# Side-chain replacements in a nanobody against a *Pseudonocardia* AMP-binding domain protein

A histidine near the end of a helix sits at the heart of this site, flanked by small nonpolar residues, with arginines around the rim. The target was the AMP-binding enzyme C-terminal domain-containing protein of *Pseudonocardia* sp. 73-21, and the binder was a nanobody. All structures and binding effects came from computation, not experiment.

Target sequence: MVDRYKDIVKSGGKNVSSMRVEAVLHAHPGVLRAAVIGLPHQRWGEAVTAVVVSRPGAVADEKDVLGFCRDRLAGFERPKRVVFADGLPETVGGKVLTYKLRAQLAELYGG

Starting nanobody: QVQLQESGGGLVQAGGSLRLSCAASGSISSFIRMDWDRQAPGKQRELVATIISDGSTAYADSVKGRFTISRDNAKNTVYLQMNSLKPEDTAVYYCNANEVLSPGEYSDYWGQGTQVTVSS

Numbering runs sequentially along each chain and follows no antibody scheme. The starting nanobody's CDR1 and CDR3 loops surrounded target His26, while its Asp35 and Asp37 formed salt bridges with target Arg55, and its Asp54 with target Arg72. Each variant was made from, and compared with, the best design so far, called the working design.

## Ile32 to Tyr, Asp35 to Glu and Ile52 to Asn

Predicted binding was weaker with these replacements, and no reliable complex emerged. In CDR1, Ile32 had packed against target Ala23, His26 and Ala27, and Asp35 had paired with target Arg55. Ile52 in CDR2 had covered target Ala27 and Phe68. Added bulk, a longer acid or lost hydrophobic contact could each have been responsible.

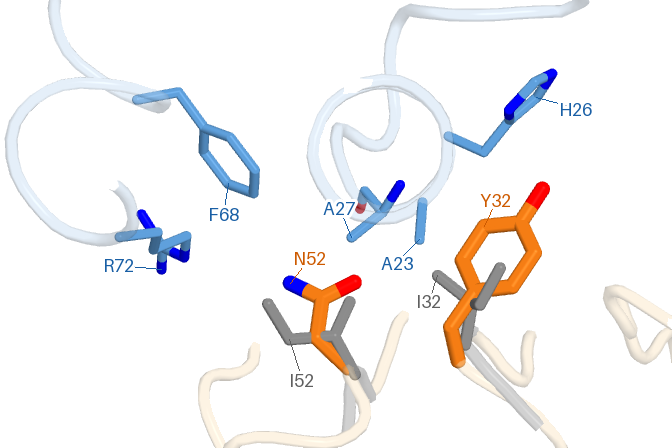
Ile32 to Tyr and Ile52 to Asn, overlaid on the earlier pose near target His26, Ala27 and Phe68, with old side chains gray, new ones orange and target residues blue. Throughout, dashed lines are the polar contacts of just the one model drawn; the text counts only contacts that most of the models share.

## Ile52 to Ala and Val100 to Tyr

This pair decreased predicted affinity and left the pose uncertain. Alanine probably covered less of target Ala27 and Phe68. In CDR3, tyrosine may have been too large for the space Val100 filled against target Met19, Ala23 and His26.

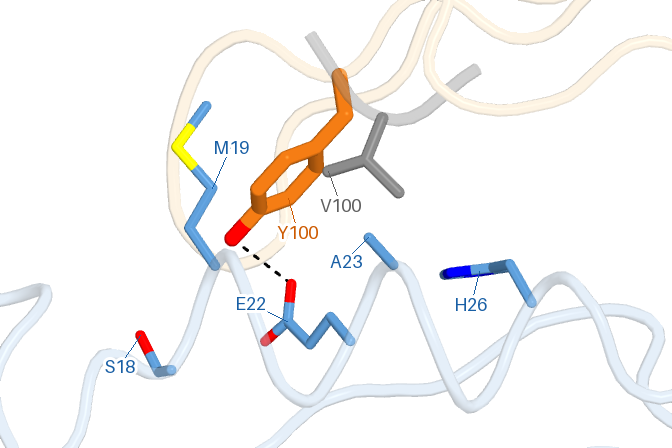
Val100 to Tyr beside target Met19, Ala23 and His26.

## Ile52 to Val

This single replacement was predicted to be deleterious, with no dependable pose. Valine is just one carbon smaller, which suggests that isoleucine's full reach mattered on the nonpolar patch of target Ala27 and Phe68.

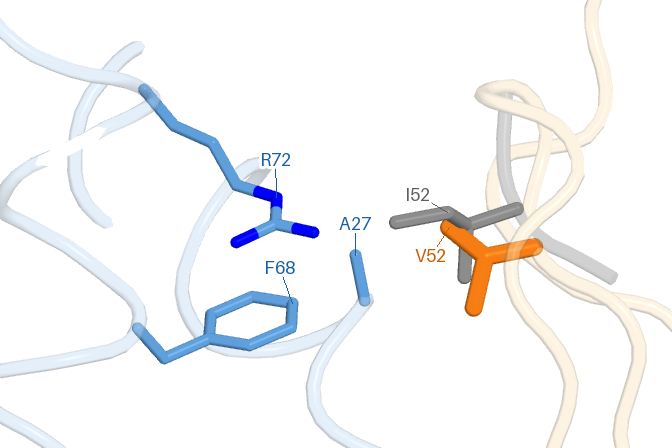
Ile52 to Val near target Ala27, Phe68 and Arg72.

## Arg33 to Gln and Asn98 to His

Predicted affinity decreased, and the variant could not be placed reliably. Binder Arg33, in CDR1, had hydrogen-bonded to the backbone of target His26, His28 and Val31 while lying against Ala27 and Pro29. Asn98, in CDR3, had only grazed target His26. Losing the arginine network seems the likelier cause, though neither replacement was isolated.

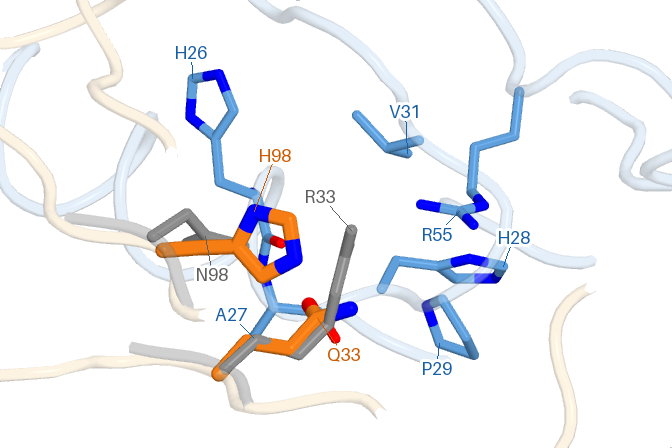
Arg33 to Gln and Asn98 to His, overlaid on the earlier pose near target His26, His28 and Val31.

## Ser102 to Thr, Gly104 to Leu and Tyr106 to Ile

These CDR3 replacements weakened predicted binding and gave no clear pose. Ser102 had made little contact, and Tyr106 had rested on target His26 and Arg33. The backbone of Gly104 had hydrogen-bonded to target Glu22 and to the backbone of Val96, a close approach that leucine may have obstructed.

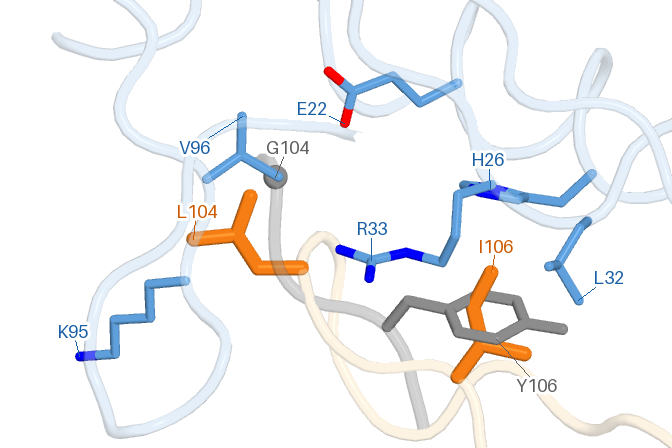
Gly104 to Leu and Tyr106 to Ile near target Glu22, His26, Arg33 and Val96.

## Thr50 to Met

Methionine at this CDR2 position was predicted to be deleterious, and the binding mode became uncertain. Thr50 had packed against target Pro29, where a longer side chain perhaps lacked room.

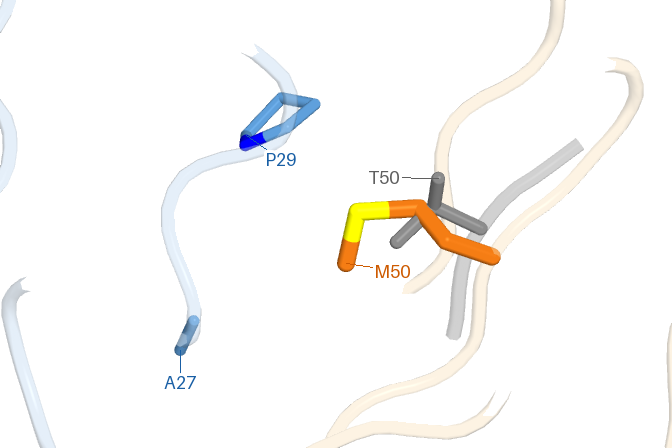
Thr50 to Met beside target Ala27 and Pro29.

## Ser102 to Gly

Predicted binding was stronger with glycine, and this variant became the working design. Like serine, it only brushed target Met19 and Glu22, but binder Glu105 gained a contact with target Lys95. Glycine's backbone freedom may have let CDR3 settle against the target.

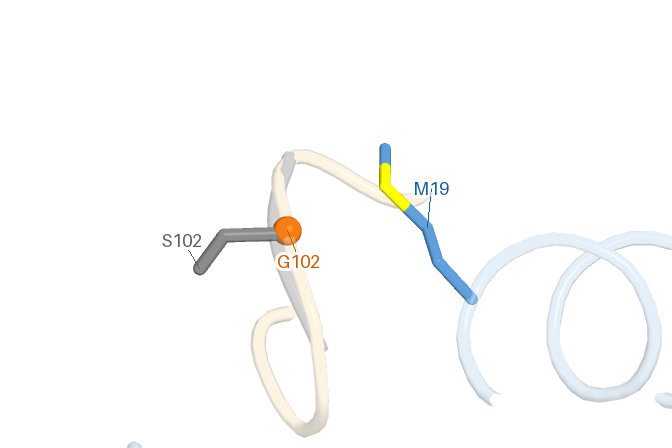
Ser102 to Gly near target Met19.

## Asp35 to Glu, Leu101 to Phe and Gly102 to Gln

Predicted affinity decreased sharply, with no credible complex. The CDR3 residues Leu101 and Gly102 had scarcely touched the target near Met19, so their contacts explain little. Glutamine may have restricted the loop, or glutamate may have misaligned the salt bridge to target Arg55.

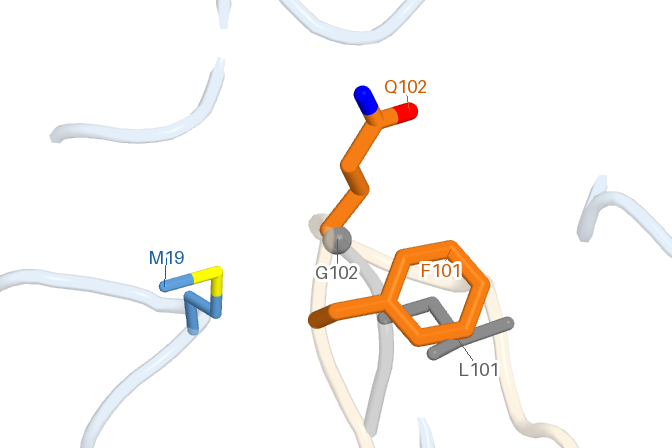
Gly102 to Gln and Leu101 to Phe near target Met19.

## Glu105 to Tyr and Tyr106 to Ala

This CDR3 pair was predicted to be strongly beneficial and was carried forward. Tyr105 packed against target Gly94 as well as Lys95, which glutamate had already touched. Ala106 kept the contact with target His26 but gave up the one with target Arg33. An aromatic ring can lie against the exposed backbone of a glycine-rich loop, and alanine may have eased crowding, but their contributions were not separated.

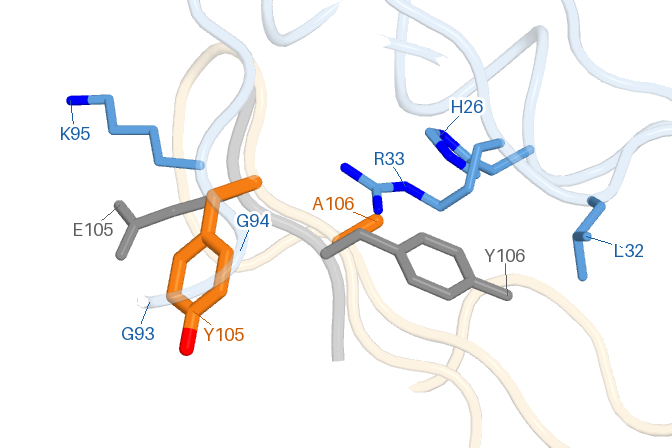
Glu105 to Tyr and Tyr106 to Ala near target His26, Arg33, Gly94 and Lys95.

## Asp35 to Ala, Thr50 to Asp and Ala106 to Ile

Predicted binding was much weaker, and the pose was unresolved. Ala35 could not form the salt bridge to target Arg55, Asp50 put a charge where threonine had met nonpolar target Pro29, and Ile106 added bulk where alanine had touched target His26. Any of these could have contributed.

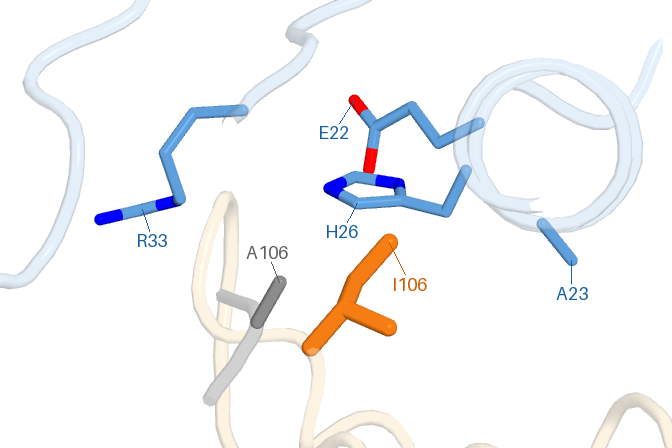
Ala106 to Ile near target Glu22, His26 and Arg33.

## Arg33 to Tyr, Asp35 to Tyr and Thr50 to Met

A large decrease in predicted affinity followed, without a trustworthy pose. The tyrosines removed both the arginine that bonded to the target backbone and an acid that paired with target Arg55. Methionine, facing target Pro29, had already been unfavorable alone.

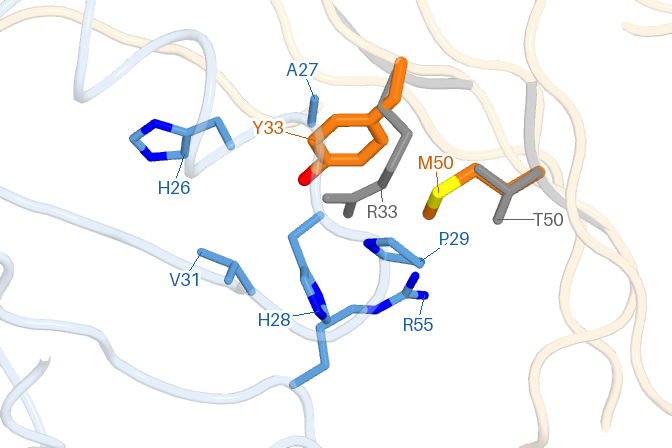
Arg33 to Tyr and Thr50 to Met, overlaid on the earlier pose near target His26, Pro29 and Arg55.

## Arg33 to Asn

Asparagine alone was predicted to be highly deleterious, leaving no settled binding mode. It removed a positive charge close to target Arg55, but was probably too short to reach the backbone carbonyls of target His26, His28 and Val31.

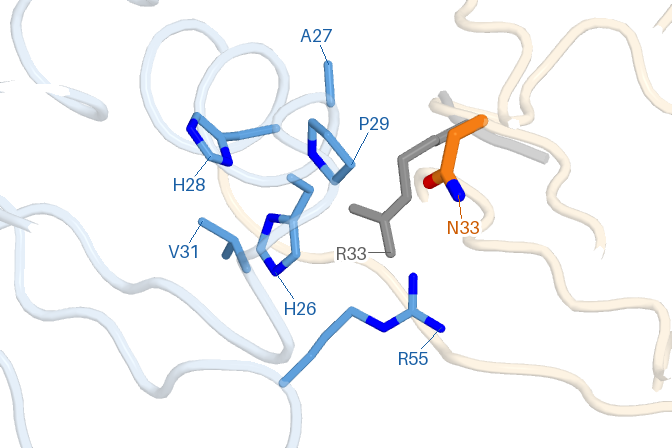
Arg33 to Asn, overlaid on the earlier pose near target His26, His28, Val31 and Arg55.

## Ile32 to Arg

Predicted binding became far weaker, and the nanobody was not reliably positioned. Isoleucine had fitted against target Ala23, His26 and Ala27. This largely nonpolar helix face probably offered neither space nor a charged partner for arginine.

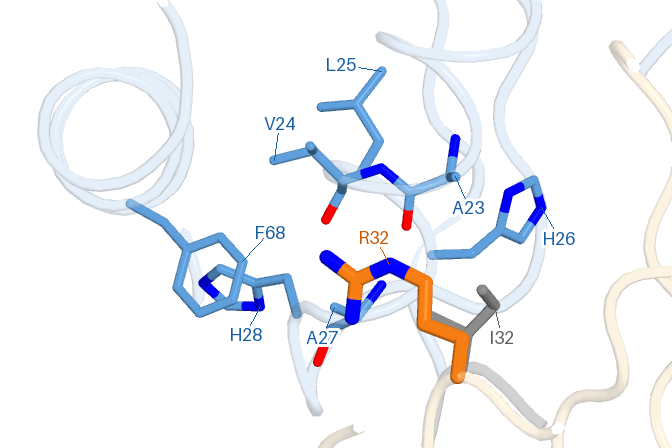
Ile32 to Arg, overlaid on the earlier pose near target Ala23, His26 and Ala27.

## Ile32 to Val, Ala58 to Ser and Asn98 to Val

Predicted affinity increased, making this the working design. Val32 kept the contacts with target Ala23, His26 and Ala27. In CDR2, Ser58 lightly touched target Pro29, whereas alanine had made no consistent contact. Asn98, which by this stage hydrogen-bonded to the backbone of target His26, gave way to a valine packed against that residue. Compact nonpolar groups may suit the histidine's surroundings, but the gain cannot be assigned to one replacement.

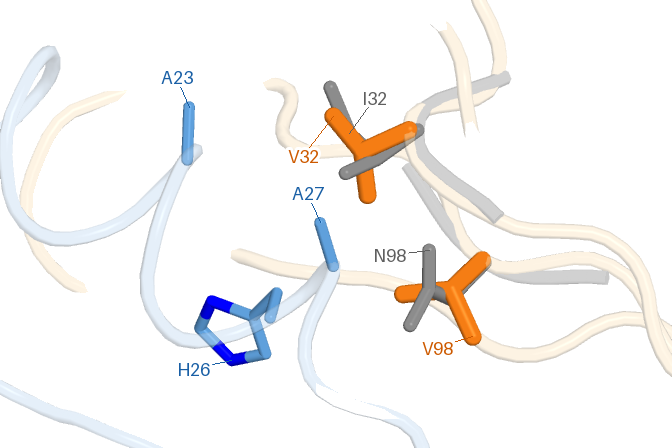
Ile32 to Val and Asn98 to Val beside target Ala23, His26 and Ala27.

## Arg33 to Leu

Leucine greatly weakened predicted binding and yielded no convincing pose. It might pack against target Ala27 and Pro29, but its side chain cannot donate hydrogen bonds. As with asparagine, the result suggests that arginine's bonds to the target backbone outweighed any repulsion from target Arg55.

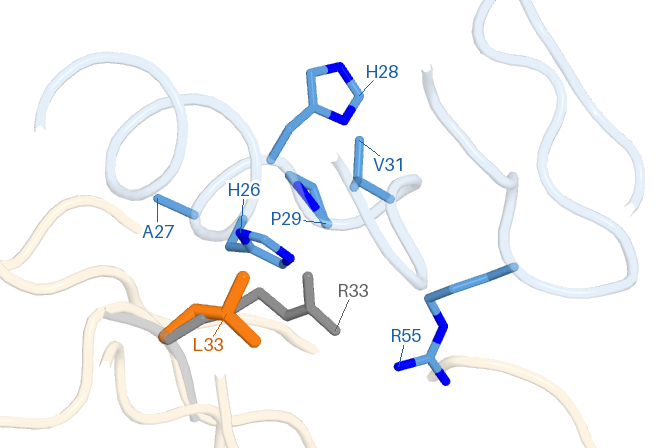
Arg33 to Leu, overlaid on the earlier pose near target His26, Ala27, Pro29 and Arg55.

## Thr50 to Ile and Pro103 to Leu

Together these were predicted to be strongly deleterious, and the pose was uncertain. Isoleucine enlarged the side chain facing target Pro29. Pro103 had packed against target Asp7 and Met19, and its ring may also have shaped the CDR3 turn.

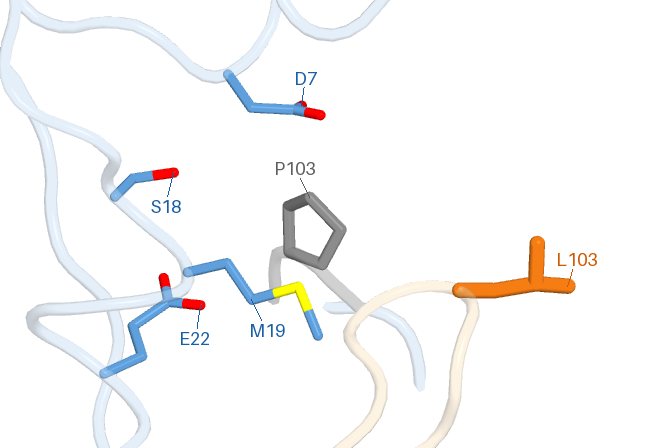
Pro103 to Leu, overlaid on the earlier pose near target Asp7 and Met19.

## The final design and what the target favors

The best design combined Ile32 to Val, Ala58 to Ser, Asn98 to Val, Ser102 to Gly, Glu105 to Tyr and Tyr106 to Ala. Its interface was modelled with confidence, and its predicted binding was much stronger than that of the starting nanobody.

Final nanobody: QVQLQESGGGLVQAGGSLRLSCAASGSISSFVRMDWDRQAPGKQRELVATIISDGSTSYADSVKGRFTISRDNAKNTVYLQMNSLKPEDTAVYYCNAVEVLGPGYASDYWGQGTQVTVSS

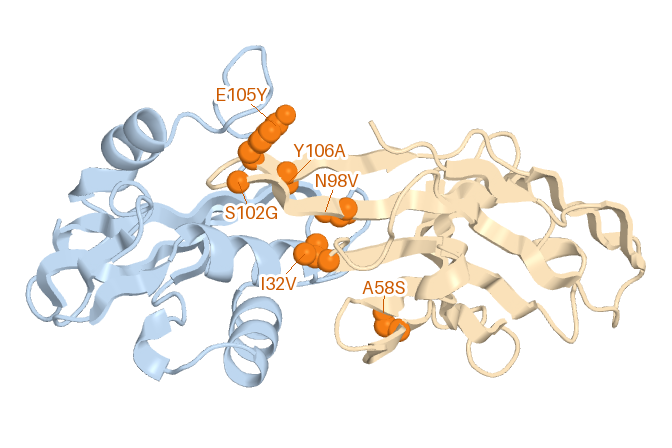
The final complex, with the target pale blue, the binder pale orange and side chains that differ from the start as orange spheres.

The predictions favored keeping binder Arg33 to bond with the target backbone, Ile52 to cover target Ala27 and Phe68, and a small Thr50 against target Pro29. Compact nonpolar side chains at binder positions 32, 98, 100 and 106 surrounded target His26. Binder Asp35, Asp37 and Asp54 met the target's rim arginines, although none was tested alone.

In CDR3, the predictions favored glycine at 102 and the pairing of Tyr105, against target Gly94, with Ala106. Pro103 and Gly104 held their contacts in the final design and were only ever replaced in combinations, which fared poorly. The changes most clearly disfavored were replacing binder Arg33, shortening Ile52, lengthening Thr50 and placing a long, charged side chain at position 32.